Target, the Abi-alpha protein of Streptococcus (possibly one domain of it): MITKLLKTPEDEYHDFKPKWHSDNSELVRDILNFVNTIHHEDCYIIFGVSDNGDIIGLEEDSNRKNTETLSDLLHKLYLSTNTQISVKVESISIENKEIDILTIFNTDLVPVYLTRDYKPKGAKGLSSGLIYSRTGAINTPRNESTSFEIINSLFKKHNKLDTSIQEQYKKY

Starting nanobody, numbered sequentially along the chain: QVQLQESGGGLVQAGGSLRLSCAASGSTLSGGFMTWYRQAPGKQREWVATMISESIIFYASSVEGRFTLSRDNAKNTVYLQMNSLKPEDTAVYYCNLIRGGAEYWGQGTQVTVSS

Predicted structure:
């Protein structure tokens, strides 16, 4: 019996996917969409869950990655900032089905984008210079950058010109 | 050394409410995933609810709409609010933390729901 889950709808902070990407360029594009945030919270991709919130599990998924493998992939990218994209992958068991939770840690060093094309073997590839950012529940399409308004907001975040969410900055 | 301390269990009439607490020491909750399990006598341990973040919470179908998971980061504590309790909810409830690649368990708290 598949257990129905009470979930928060997909938004700019998280996404559900029934399985891991078979195309590493699509995985990288999703991560770039989630790292480039105008907010200051971590983001999540939750694997093994359908769009309707049903737990599918990952026992048949040959594309699963762990923190080490994914971090190694990301460290090989040529990126616009000196900050490495920080991630972790943690598995949990729900109703005897395993799901993977990919955490994409927030950074102020945005926008993060490729400075060289990324085309791993067998992948569609990603062009350098495109700025991806997830708005609401919608990722930026593969062949374009997000809007000028969002790009401007990312630079404001980088330069600490956005609304501060931390009062401690005023005390330091 | 991480320790989880559960509280709030007890005896309650059917239809009643309880709030379980799981307080952590030696680690912060905000960087981890908190899960409640329960185990009734003679049965396998059953998953109840998992908090990934304050906005990403999963519930078992048997408790959906009756139980609510929440977190107070200042007190480093997770709460399980249990409403409309049924005799079937009678179990030992365990909290679990996964953080930094490690898994931690509380000792459990007894919940008994009488008809």
């Amino acid at each position: 019996m598949i257990t129905k889950l009470l979930k928060t709808p997909e938004d700019e902070y998280h996404d559900f996917k029934p399985k891991w990407h078979s195309d590493n360029s699509e995985l990288v594009r999703d991560i770039l969409n989630f790292v480039n945030t105008i907010h200051h919270e971590d983001c999540y991709i939750i694997f093994g869950v359908s769009d309707n919130g049903d737990i599918i599990g990952l026992e048949e998924d040959s594309n699963r990655k762990n923190t080490e493998t994914l971090s190694d992939l990301l460290h090989k990218l040529y990126l616009s900032t000196n900050t490495q994209i920080s991630v972790k992958v943690e598995s949990i068991s729900i109703e005897n089905k395993e799901i993977d939770i990919l955490t994409i840690f927030n950074t102020d060093l945005v926008p993060v984008y490729l400075t060289r094309d990324y085309k791993p073997k067998g992948a569609k590839g990603l062009s350098s210079g495109l700025i991806y950012s997830r708005t609401g529940a919608i990722n930026t399409p593969r062949n374009e950058s997000t809007s000028f308004e969002i790009i401007n907001s990312l630079f404001k975040k980088h330069n600490k010109l956005d609304t501060s969410i931390q009062e401690q900055y005023k005390k330091y | 050394q991480v320790q989880l301390q559960e509280s709030g269990g007890g005896l309650v009439q059917a239809g009643g409410s309880l709030r379980l607490s799981c307080a952590a020491s030696g680690s912060t909750l905000s960087g981890g995933f908190m899960t409640w399990y329960r185990q009734a006598p003679g049965k396998q341990r059953e998953w109840v609810a998992t908090m990934i973040s304050e906005s990403i919470i999963f519930y078992a179908s048997s408790v959906e709409g009756r139980f609510t998971l929440s977190r107070d980061n200042a007190k480093n504590t997770v709460y399980l609010q249990m409403n409309s309790l049924k005799p079937e909810d009678t179990a030992v409830y365990y909290c679990n933390l996964i953080r930094g690649g490690a898994e931690y368990w509380g000792q459990g708290t007894q919940v008994t729901v009488s008809s």

The site is a set of target strands bearing Y44, I46, I92, I94, I101 and the charged K88 and E90, bordered by loops that include L5 through T8. The starting binder meets it mainly through CDR2. All structures and binding outcomes here are predictions from computed interfaces, not measurements.

## Variant 1

G31S+S53G alters binder G31 (CDR1), which has a backbone hydrogen bond to target K88, and S53 (CDR2), which rests on target Y44. Binding probably deteriorates sharply. No reliable pose emerges, so neither swap can be singled out.

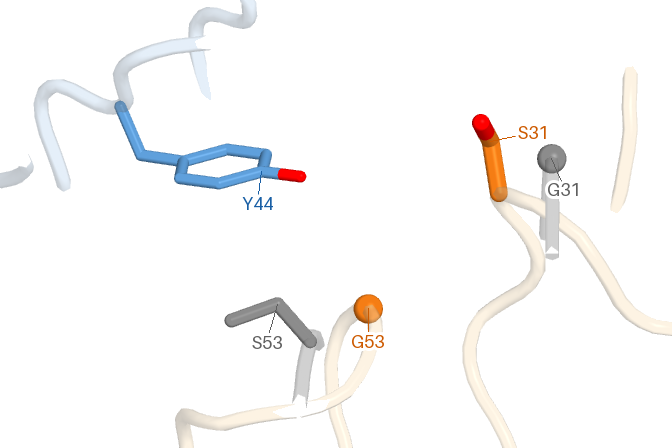
G31S+S53G near target Y44, with old side chains gray, new ones orange and target residues blue. Each close-up shows one of several predicted models, with close polar atoms joined by dashes; the text counts only contacts that most of the models share.

## Variant 2

I57Y replaces a CDR2 residue that grazes target L6. The predicted effect is negligible, and the starting design remains the incumbent. Tyrosine only brushes target L5 and L6, while binder Y59 loses its packing on L6, so the ring appears to add little here.

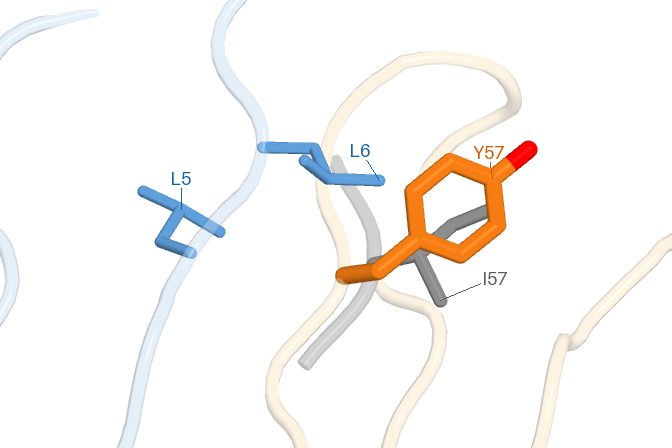
I57Y beside target L5 and L6.

## Variant 3

The binder is altered by I56H+Y59T+G101N. In CDR2, I56 lies against target H14, Y44 and I46, and Y59 against target L6; G101 (CDR3) skims target E90. The modelled grip loosens greatly, leaving no dependable pose. Polar side chains may suit the two packing positions poorly.

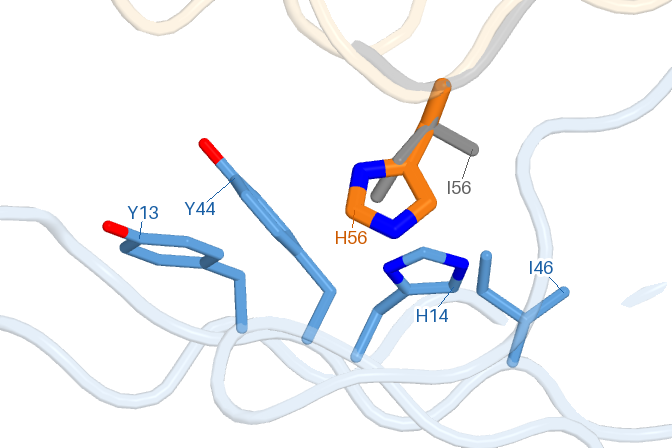
I56H, laid onto the incumbent's pose, with target Y13, H14, Y44 and I46.

## Variant 4

G31R+F58M changes the glycine bonded to target K88 and a CDR2 ring that contacts target L5, F16 and I94. Binding probably improves, and both swaps carry forward.

R31 keeps the backbone bond, forms a salt bridge with target D42 and lies against F105. M58 retains only target L5. Binder Y37 and G101 gain hydrogen bonds to target S93 and E90, respectively. Arginine's long, positive side chain plausibly helps by reaching the acid, though its share is not isolated.

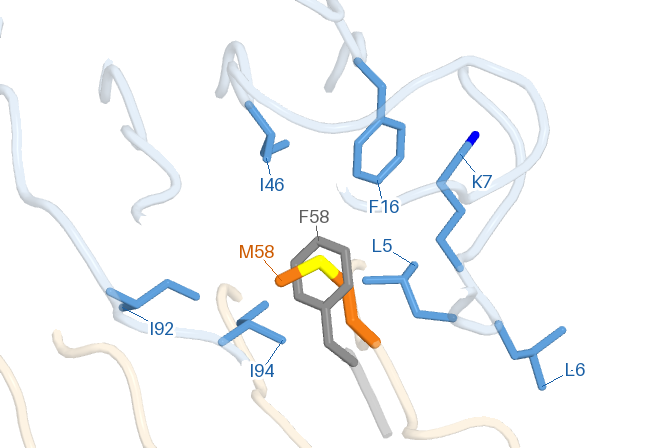
F58M among target L5, F16, I46, I92 and I94.

## Variant 5

R31M+M58F replaces the arginine paired with target D42 and the methionine on target L5. The prediction is unfavorable. M31 scarcely reaches target K88, and binder Y37 loses its bond. F58 covers target L5, V49, I55 and I94, but this wider packing apparently cannot offset the missing salt bridge.

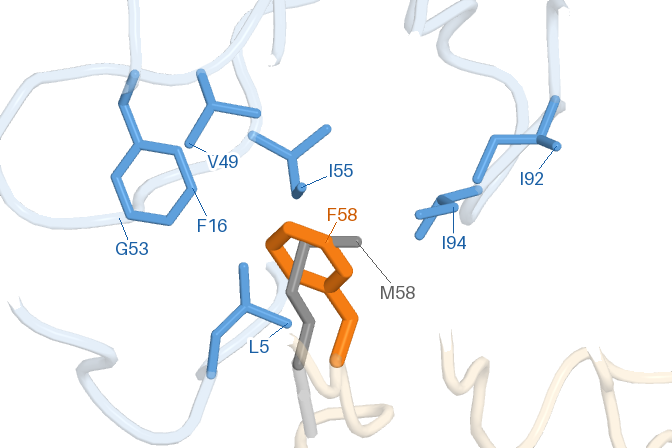
M58F with target L5, F16, V49, I55 and I94.

## Variant 6

The binder is altered by R31S+M58F+I98L, at the same two positions and at a CDR3 residue contacting target E90 and I92. Its predicted grip loosens. S31 offers no salt bridge, L98 makes only glancing contacts, and F58 shifts to target V49, I55, I94 and I99. Since this variant and the last both remove arginine and restore phenylalanine, the two effects remain entangled.

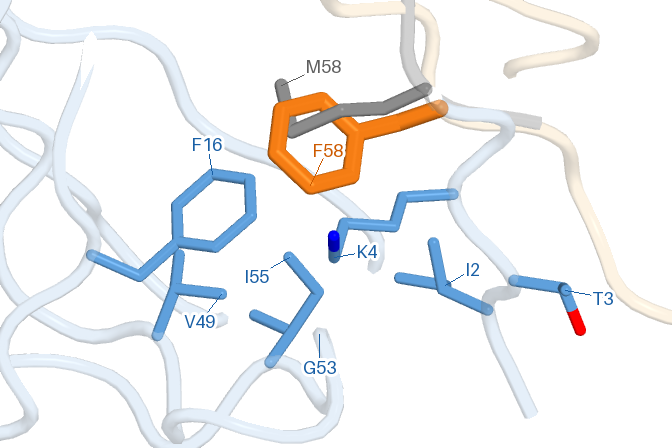
M58F near target F16, V49 and I55.

## Variant 7

S53Y+I57D+I98N changes binder S53, on target Y44; I57, lightly touching target L6 through T8; and I98, on target E90 and I92. Binding probably deteriorates severely.

Y53 gains a hydrogen bond to target E90 and D57 a salt bridge to target K7. However, N98 holds no stable contact, binder T50 leaves target I92, and binder R31 loses its bond to target K88. The new polar pairs seem not to repay these losses.

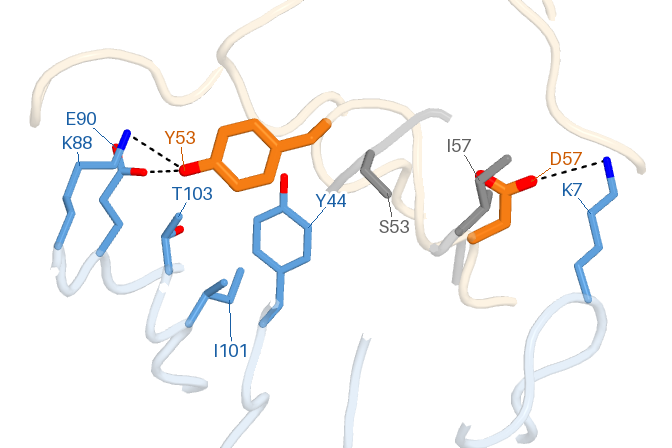
I57D+S53Y with target K7, Y44, K88 and E90.

## Variant 8

I57H replaces the isoleucine that skims target L6 through T8. The prediction is favorable, and this variant becomes the incumbent. H57 makes two hydrogen bonds with target T8, one joining the two backbones. Histidine may let the main chain settle against this loop more readily than branched isoleucine does.

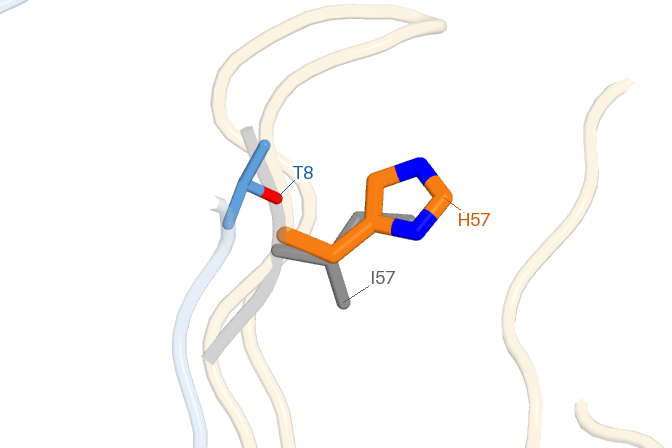
I57H beside target T8.

## Variant 9

The binder is altered by F33W+I52V+S53T. All three old residues touch target Y44; F33 (CDR1) also meets target E90 and I101, and I52 (CDR2) meets target I46 and I101. The computed grip weakens drastically, with no trustworthy pose. Enlarging two side chains while trimming a third may spoil a close fit.

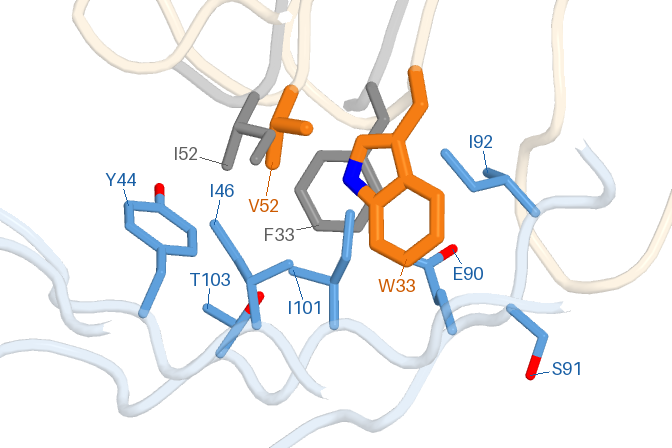
F33W+I52V among target Y44, I46, E90 and I101.

## Variant 10

R31K+F33Y+G101M changes the binder's partner for target D42, its ring over target Y44, E90 and I101, and a glycine bonded to target E90. Binding probably falls steeply. Although lysine keeps the charge, the pose is too uncertain to reveal a cause.

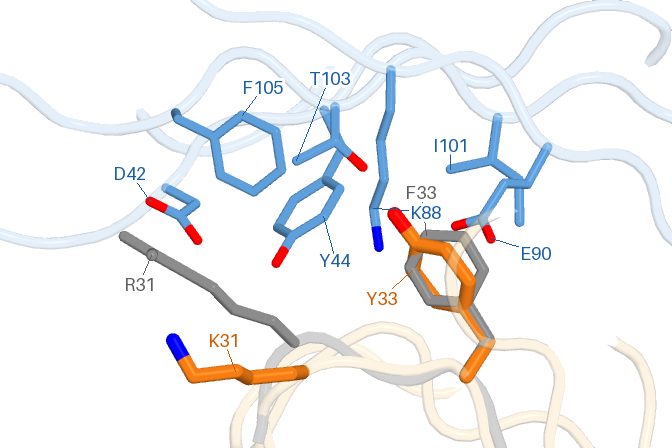
F33Y+R31K, laid onto the incumbent's pose, with target D42, Y44, K88, E90 and F105.

## Variant 11

Y59W replaces a CDR2 tyrosine that rests on target L6 and pairs with its backbone. The modelled effect is favorable, and the swap is kept. Tryptophan preserves both interactions and extends to target K7, suggesting that a broader ring covers this loop better.

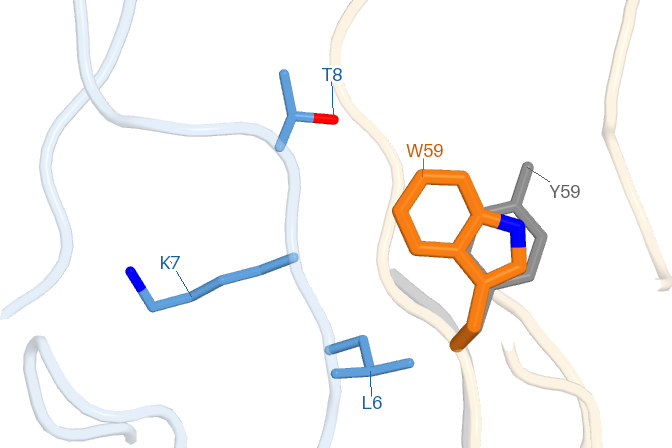
Y59W against target L6, K7 and T8.

## Variant 12

The binder is altered by F33Y+I56V+W59Y. F33 contacts target Y44, E90 and I101, I56 contacts target Y13, H14 and Y44, and W59 covers target L6 and K7. The expected grip is far looser, and no pose is convincing. Reverting W59 surrenders a predicted gain, and F33Y recurs from variant 10, hinting that the added hydroxyl is poorly accommodated.

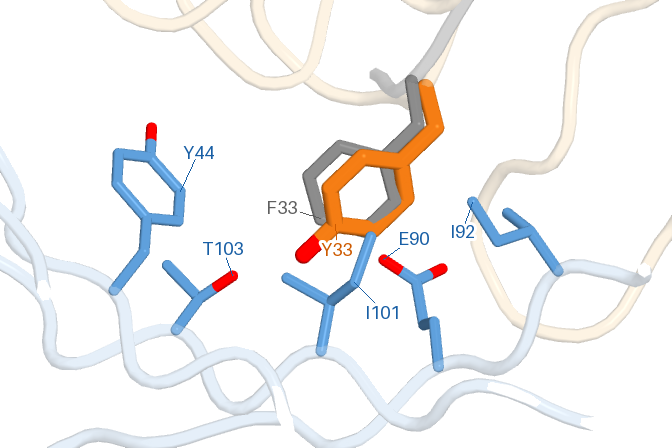
F33Y, laid onto the incumbent's pose, with target Y44, E90, I92 and I101.

## Variant 13

R31Q+F33A+S55L replaces the arginine on target D42 and F105, the ring on target Y44, E90 and I101, and a CDR2 serine grazing target T8. Binding probably deteriorates greatly. Q31 keeps only the backbone bond to target K88, and A33 hardly reaches target I92 and I101. L55 finds target Y13, seemingly too little to replace the lost charge and bulk.

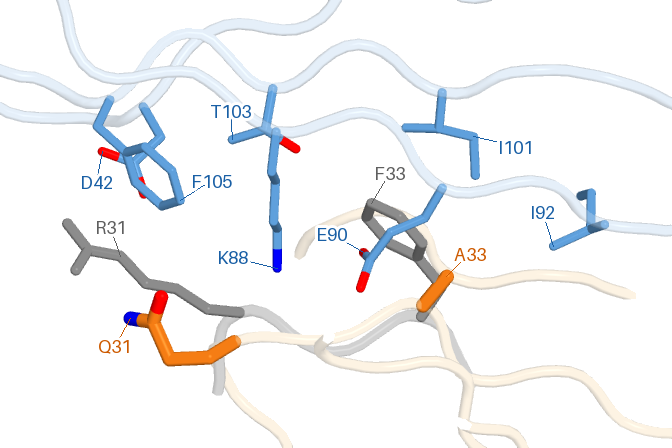
F33A+R31Q with target D42, K88, E90, I101 and F105.

## Variant 14

F33I+H57Y+G100N changes that same ring, the histidine bonded to target T8, and a CDR3 glycine with a backbone bond to target E90. The prediction is favorable, and all three swaps enter the incumbent.

I33 gives up target Y44 but holds E90 and I101, and N100 preserves the backbone bond. Y57 keeps both bonds to target T8 and adds packing there. Tyrosine made no predicted difference in variant 2, so any benefit may depend on the neighboring swaps made since. No single swap can be credited.

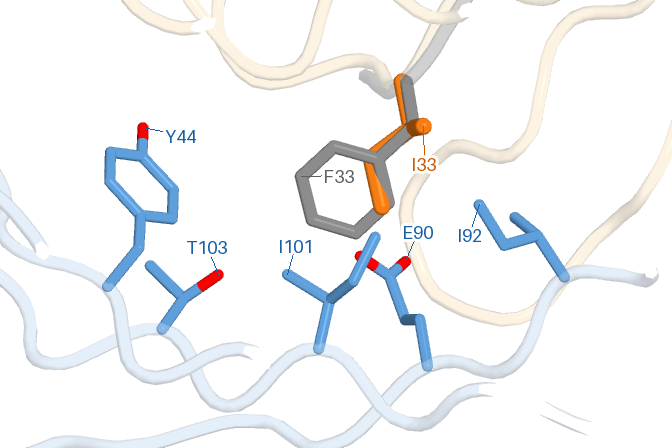
F33I among target Y44, E90, I92 and I101.

## Variant 15

The binder is altered by I33P+T35Q+I56V. I33 contacts target E90 and I101, T35 (CDR1) brushes target I92, and I56 spans target Y13, H14 and Y44. The predicted grip loosens. P33 and Q35 both engage target I92, but V56 retains only H14, and binder I98, N100 and G101 all lose their interactions with target E90. Reduced coverage and a shifted CDR3 are plausible causes.

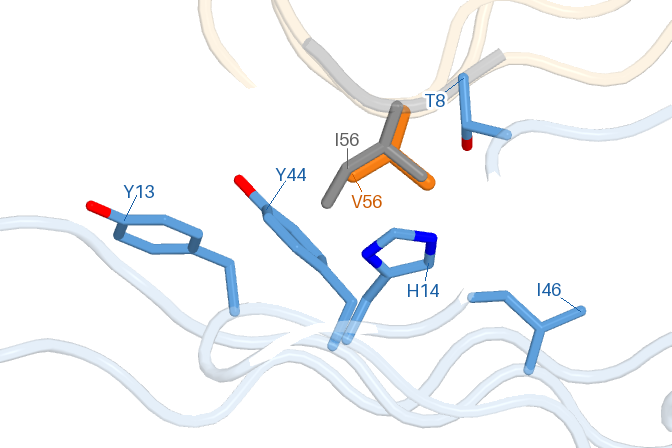
I56V with target Y13, H14, Y44 and I46.

## The resulting design

Variant 14 is the best overall: QVQLQESGGGLVQAGGSLRLSCAASGSTLSRGIMTWYRQAPGKQREWVATMISESIYMWASSVEGRFTLSRDNAKNTVYLQMNSLKPEDTAVYYCNLIRNGAEYWGQGTQVTVSS

It carries G31R+F33I+I57Y+F58M+Y59W+G100N and is predicted to bind far better than the starting design, with a confidently modelled interface.

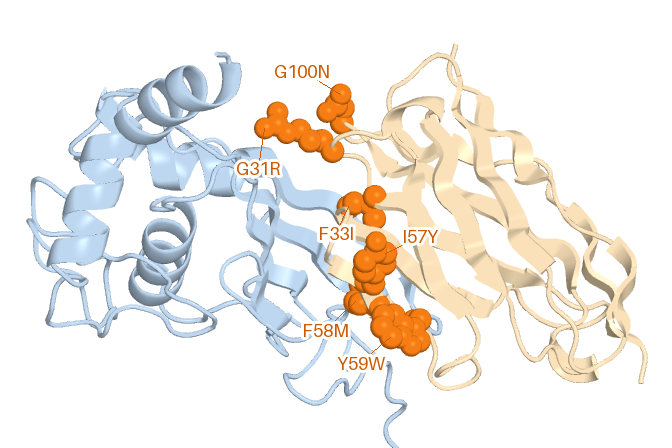
The final complex, with the target pale blue, the binder pale orange and side chains that differ from the start as orange spheres.

## What the predictions favor

Along the target's L5 to T8 loop, the predictions favor backbone pairing through binder positions 57 and 59, with histidine or tyrosine at 57 and tryptophan at 59. These two positions have the only gains traced to single swaps. Methionine at binder 58 covers target L5, F16 and I94.

Over the strands, they favor medium-sized hydrophobic side chains: binder I33 on target E90 and I101, I52 on Y44, I46 and I101, and I56 on Y13, H14 and Y44. Arginine at binder 31 reaches target D42 and F105, while CDR3 holds target E90 through I98 and backbone bonds at 100 and 101.

The changes to avoid, all inferred from combined swaps, are replacing binder R31, S53, I56 or I98, and placing tryptophan, tyrosine, alanine or proline at 33. Binder E46 also sits near the like-charged target E95, a possible repulsion that remains untested.